User: The target's only tryptophan sits at one end of a largely helical binding site. The protein is an RNA polymerase sigma-70 region 4 domain-containing protein from Eubacterium.

Target sequence: MDTKKMFEEYWNNKAKIVLCENLIENRKMDMLPSMTQTLSHAPKGKGNESGVERSVIDRMEDDLIISYTNTMEKAKASITAVDKLLKVLNPKARGIVEERYIEKGTVEEIAEKFDLSVSTVNRTIKNTFETLDRISQYIV

Starting minibinder: DDELQRLMEKVERLLKDLAERLYEIAKMMKKVSKEERPELKKEYKLVKRKFDSLKEAYDIAKKSQRLERRDRDDRDRDR

Predicted structure:
């Protein structure tokens, strides 16, 4: 497993969830009748089926909602895996990796914060992901 | 990420459509009867809330893309 890539994608996966949630809600609302549509098309020969009933049926079978939901669930699973991997790290390694990949600090800022050399920060990060890559199958 | 970019493009198109819809509702409110105007005003508020929510989501995603591009550039420079 490429755990470094999972951490690199953490915020992009959070963004996908927010976008998908809003795309799903928008799609559901587009299936409902609206006053502007009713005024534009009323009174036409459309008295046989309520807009609410039709919108429920379309929402249950909608390919876009299914697709957005699948994308969102994959993104959530990836985020959950990152959270699990963080929990197995010792406090110092976890703090360094969190600061680099979650808080988006530079290596120089992390080195100052943790009172370490830049070289030690980089080596700690490298060794941490090498370890996580070896053990991730038992954790995730 | 190609998937994130595709989602952002869909949201961007949707934001343009919602802005046009807000304009059309505002125009209709001037033309309809006093009995119909409150319902159109309610719809305007709902569409505006949807626009604002999608815009916020879009801005979050845009920030995420910017930060990822910056991190990639930093990693490439340090090699």
């Amino acid at each position: 497993m490429d755990t470094k890539k999972m951490f690199e994608e953490y915020w992009n996966n959070k963004a996908k969830i927010v976008l998908c949630e809003n795309l799903i809600e928008n799609r559901k609302m587009d299936m409902l009748p609206s006053m502007t549509q009713t005024l534009s098309h009323a009174p036409k020969g459309k008295g046989n089926e309520s807009g609410v009933e039709r919108s429920v049926i379309d929402r249950m079978e909608d390919d876009l909602i299914i697709s957005y939901t699948n994308t969102m669930e994959k993104a959530k699973a990836s985020i959950t895996a990152v959270d699990k991997l963080l929990k197995v790290l010792n406090p110092k390694a976890r703090g360094i990796v969190e600061e680099r990949y979650i808080e988006k600090g530079t290596v120089e800022e992390i080195a100052e914060k943790f009172d370490l050399s830049v070289s030690t920060v980089n080596r700690t990060i490298k060794n941490t992901f090498e370890t996580l890559d070896r053990i991730s199958q038992y954790i995730v | 990420d190609d998937e994130l970019q595709r989602l952002m493009e869909k949201v961007e198109r949707l934001l343009k459509d919602l802005a046009e819809r807000l304009y059309e509702i505002a125009k209709m409110m001037k033309k309809v009867s006093k009995e119909e105007r409150p319902e159109l005003k309610k719809e305007y508020k709902l569409v505006k809330r949807k626009f604002d929510s999608l815009k916020e989501a879009y801005d979050i995603a845009k920030k995420s893309q910017r930060l990822e591009r910056r991190d990639r550039d930093d990693r490439d420079r340090d090699r």

How should I read the results of changing this binder?

Advisor: The structures are computed, so every effect on binding is a prediction too. Each step is compared with the working design, the best so far, which begins as this two-helix binder.

User: What comes of K10→Q in the first helix and L40→P in the second?

Advisor: Predicted binding is essentially unchanged, so neither is kept. Binder Q10 adds a hydrogen bond to target Y68, which lysine already touched, while P40 gives up leucine's contact with target L39.

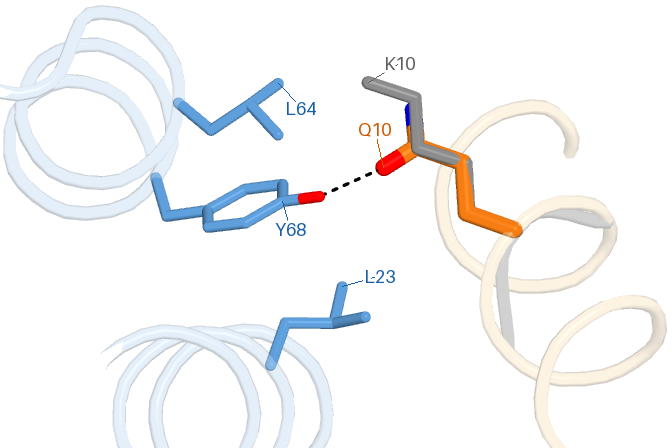
K10→Q near target L23 and Y68, with the old side chain gray, the new one orange and target residues blue. Each close-up shows one of several predicted models, with close polar atoms joined by dashes; the discussion ignores those that don't recur across predictions.

User: And L40→F with E43→A, both in the second helix?

Advisor: That pair underperforms badly in silico and is dropped. Binder F40 loses target L39, and A43 cannot make glutamate's hydrogen bond to target T36. Proline also lost L39 at no net cost, so that contact alone is an unlikely explanation.

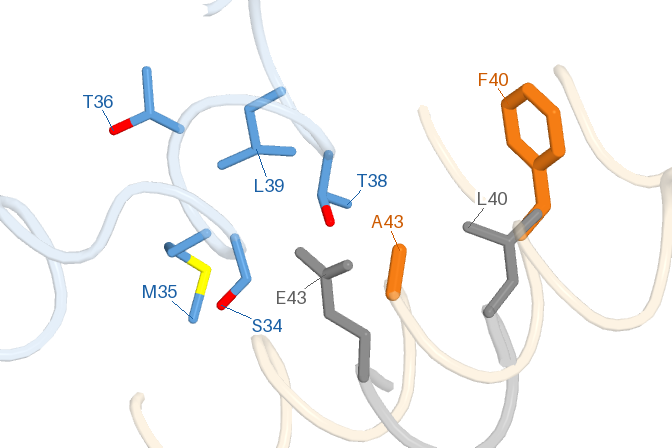
L40→F and E43→A beside target M35, T36 and L39.

User: Farther along that helix, what about S64→A and E68→K?

Advisor: They are predicted to boost binding, and both enter the working design. Binder S64 hydrogen-bonded to target N12 and the backbone of W11 and N12; alanine instead rests against W11. Binder E68 only grazed the target, whereas K68 forms a salt bridge with target E9. Nonpolar contact or better charge matching could be responsible.

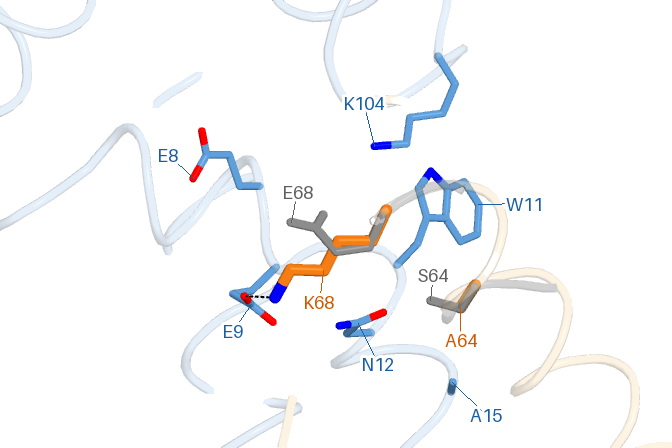
S64→A and E68→K near target E9, W11 and N12.

User: How do L4→T and A61→V, one in each helix, fare?

Advisor: Modelled binding falls sharply, and both are discarded. Binder L4 lay against target N12, A15 and K16, a patch the shorter threonine hardly reaches. V61 adds target A15 to alanine's contact with L19, but binder A57 loses target V18 and A64 loses W11. Valine's bulk may displace the helix, though T4 could be as costly.

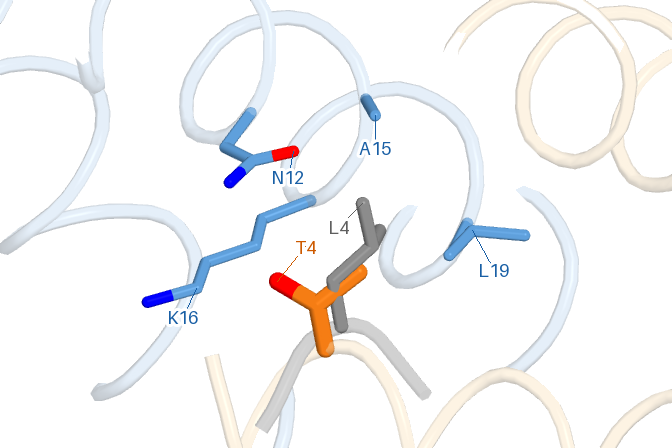
L4→T facing target N12, A15 and K16.

User: What happens with V11→Y and A57→M?

Advisor: The variant underperforms severely in silico and is set aside. Binder V11 sat against target L19 and L23, and A57 against V18 and N22. The larger side chains may not fit there, but the model cannot place this binder reliably, so the cause is uncertain.

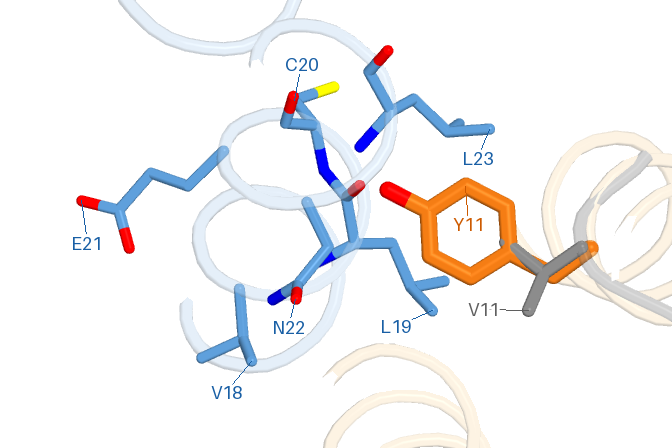
V11→Y laid onto the earlier design's pose, near target L19 and L23.

User: Near the binder's C-terminus, what do D74→E and R75→Y do?

Advisor: They make no real difference to the prediction and are not retained. Binder position 74 has no stable partner either way. Y75 loses arginine's salt bridge with target E8, suggesting that this bridge matters little.

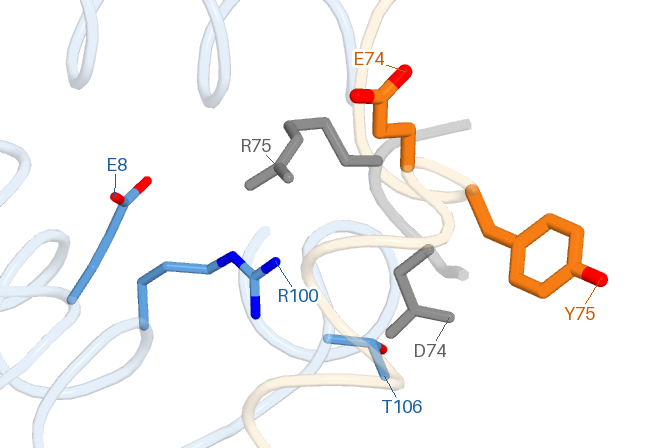
D74→E and R75→Y near target E8 and R100.

User: And K10→E with M28→L, in the first helix?

Advisor: Computed binding holds level, so the working design stays. Binder E10 touches target L23 where lysine touched Y68. M28 only brushed target T36 and L39, and leucine just brushes T36. Position 10 seems to tolerate either charge.

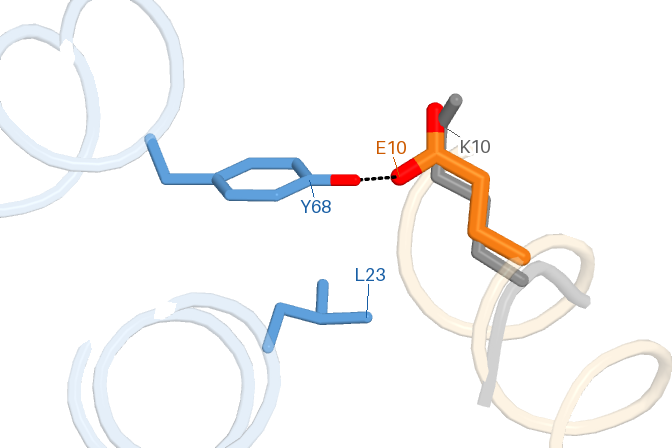
K10→E near target L23 and Y68.

User: What about L54→S and A61→F, in the second helix?

Advisor: They are predicted to diminish binding greatly, and neither is carried forward. Binder S54 hydrogen-bonds to target N22, which leucine leaned against. F61 spreads from target L19 onto A15 and V18, yet binder A57, A64 and L67 lose target V18, W11 and K104, respectively. The resemblance to the valine variant suggests that bulk at 61 props the helix away, though neither substitution is tested alone.

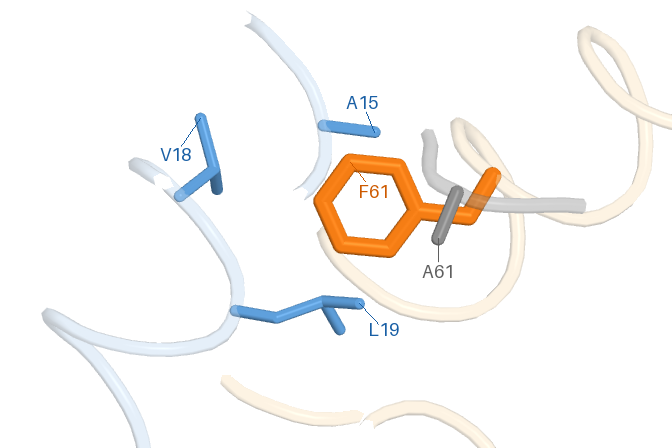
A61→F against target A15, V18 and L19.

User: How does E43→H with L54→N compare?

Advisor: It comes out about even in silico and is not adopted. Binder N54 keeps leucine's contact with target N22. H43 loses glutamate's hydrogen bonds to target M35 and T36, so those appear dispensable here, and the large drop with L40→F and E43→A remains unexplained.

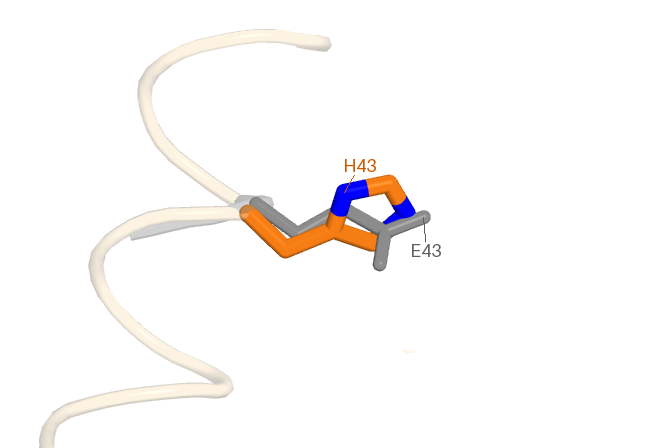
E43→H, with the old binder laid onto the new pose and no target residue close enough to draw.

User: Back in the first helix, what of L14→K and M28→F?

Advisor: This version outperforms the working design in silico and replaces it. Binder K14 keeps leucine's contact with target N26 and adds a salt bridge to D30. F28 settles against target T36, L39 and S40, where methionine made only glancing contact. Binder E36 and L40 also gain target M35. The ring may cover a surface that methionine and leucine could not, but the new charge pair may equally explain the gain.

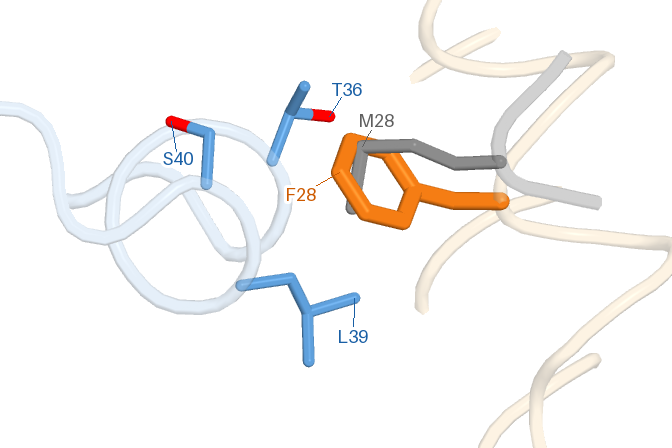
M28→F beside target T36, L39 and S40.

User: What follows from I25→F and I60→D, one per helix?

Advisor: Predicted binding diminishes, so both are rejected. Binder F25 touches target T36 as isoleucine did, but F28 loses that contact, perhaps through crowding. D60 loses isoleucine's contact with target V18 and puts a charge near a nonpolar surface. Either could contribute.

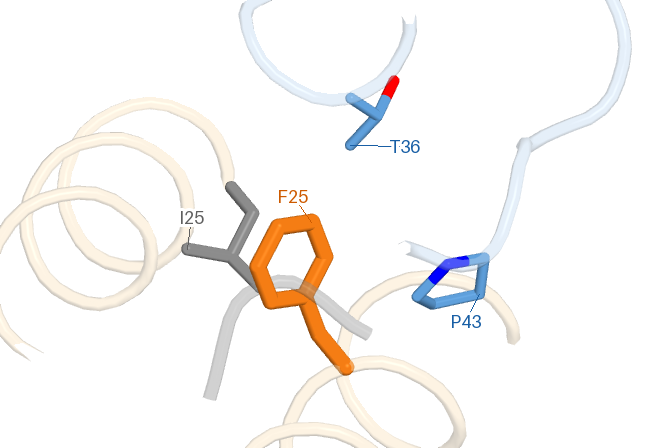
I25→F near target T36 and P43.

User: And K10→Q again, now with K42→A in the second helix?

Advisor: The prediction hardly moves, and the working design stands. Binder Q10 turns lysine's faint contact with target Y68 into a hydrogen bond, again without net benefit. Binder position 42 has no lasting contact before or after.

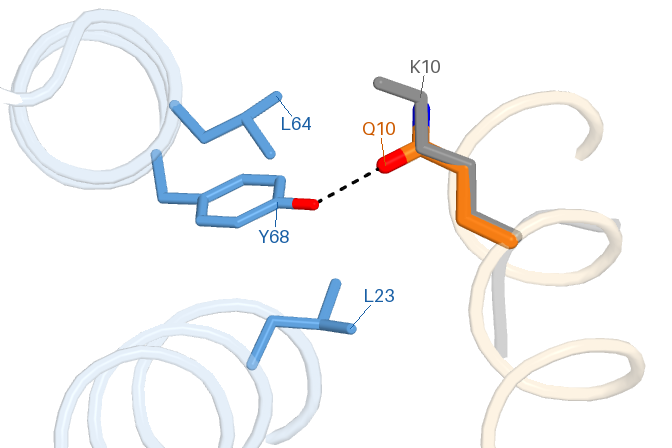
K10→Q near target L23, L64 and Y68.

User: What if I60→L accompanies the reversal K68→E?

Advisor: The two designs are comparable in silico, so I60 and K68 remain. Binder L60 loses target V18, and E68 loses the bridge to target E9. This hints that S64→A supplied the earlier gain, although the background differs. It also suggests that losing V18 does not by itself explain the aspartate variant's decline.

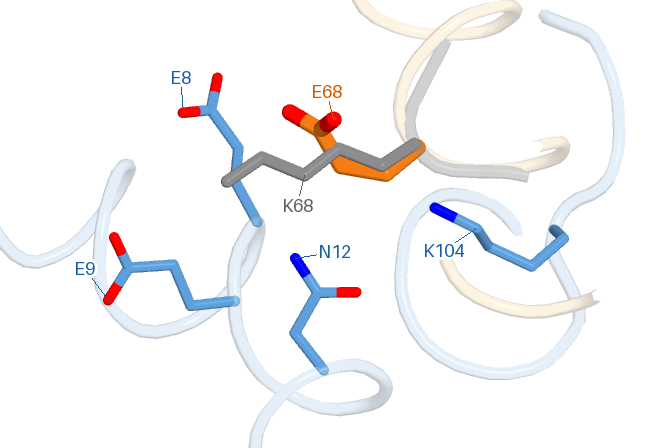
K68→E near target E8, E9 and K104.

User: How about K10→Q with L67→Y, late in the second helix?

Advisor: Expected binding stays much the same, and neither is kept. Binder Q10 again hydrogen-bonds to target Y68. Y67 keeps leucine's contact with target K104 and reaches W11, while binder R75 loses its bridge to E8. A ring seems to fit here without clear advantage.

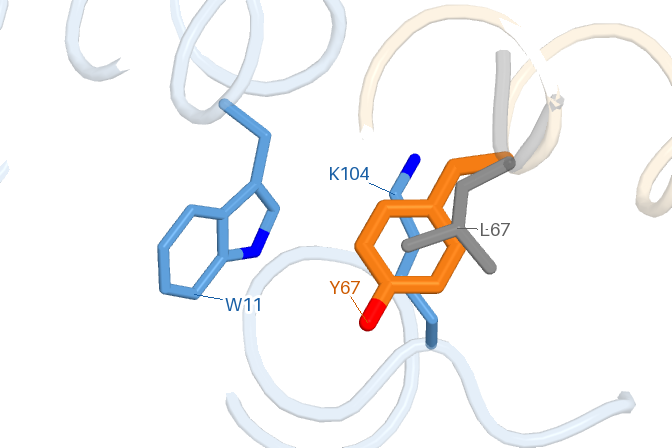
L67→Y beside target W11 and K104.

User: What do L7→Y and E43→T, one in each helix, give?

Advisor: They are predicted to diminish binding steeply and are left behind. Binder L7 nestled among target K16, C20 and Y68, while E43 hydrogen-bonded to S34, M35 and T36. No trustworthy arrangement emerges for the variant. Since histidine was tolerated at 43, an oversized tyrosine at 7 is a plausible but unproven cause.

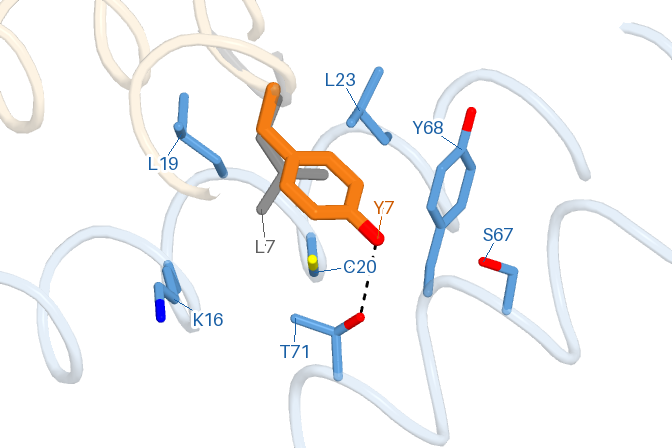
L7→Y near target K16, C20 and Y68.

User: And L18→N in the first helix with K55→E in the second?

Advisor: There is no appreciable change in silico, so neither is adopted. Binder N18 hydrogen-bonds to target N26, where leucine only skimmed N26 and M29. Binder position 55 stays out of steady contact. Elsewhere, binder D71 loses its bridge to target R100, so gains and losses may cancel.

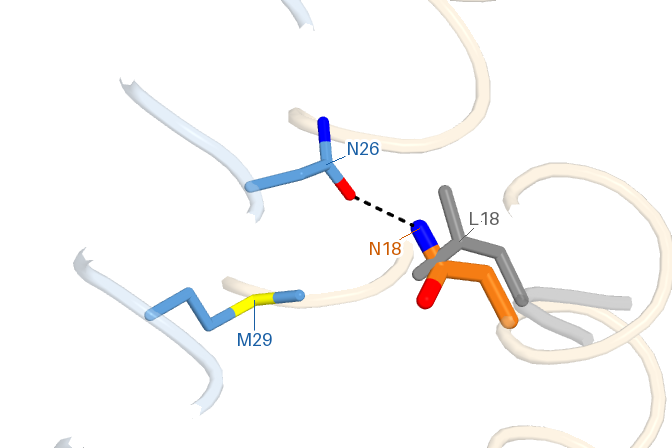
L18→N near target N26 and M29.

User: Which design is best overall?

Advisor: The one carrying L14→K, M28→F, S64→A and E68→K, which outperforms the start in silico and has a confidently modelled interface.

Final sequence: DDELQRLMEKVERKLKDLAERLYEIAKFMKKVSKEERPELKKEYKLVKRKFDSLKEAYDIAKKAQRLKRRDRDDRDRDR

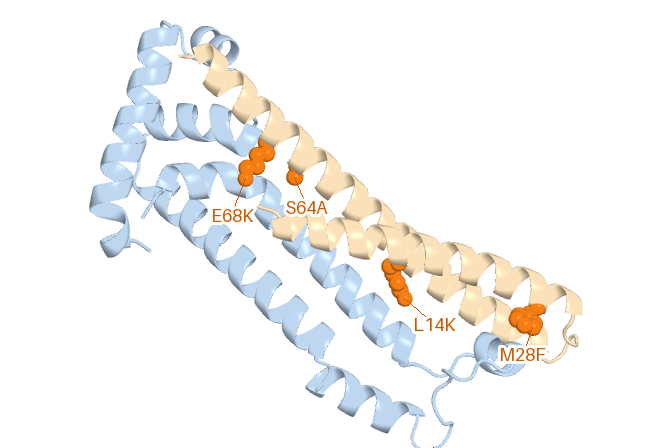
The final complex, with the target pale blue, the binder pale orange and side chains that differ from the start as orange spheres.

User: So what does this target want from a binder?

Advisor: The predictions favor a close nonpolar fit along the target helix running from W11 to L23. Binder L4, L7 and V11 cover target A15, K16, C20 and L23, while the small A57, A61 and A64 lie against V18, L19 and W11. Farther along, they favor lysine at binder 14, facing target D30, together with phenylalanine at 28, against target T36, L39 and S40.

Added hydrogen bonds from binder 10 and 18 bring no net predicted gain, and the salt bridges from 68 and 75 look optional. The predictions argue against enlarging binder 7, 11, 57 or 61, shortening L4, or combining F40 with A43 or F25 with D60. Because the substitutions come in pairs, each position's individual role remains an inference.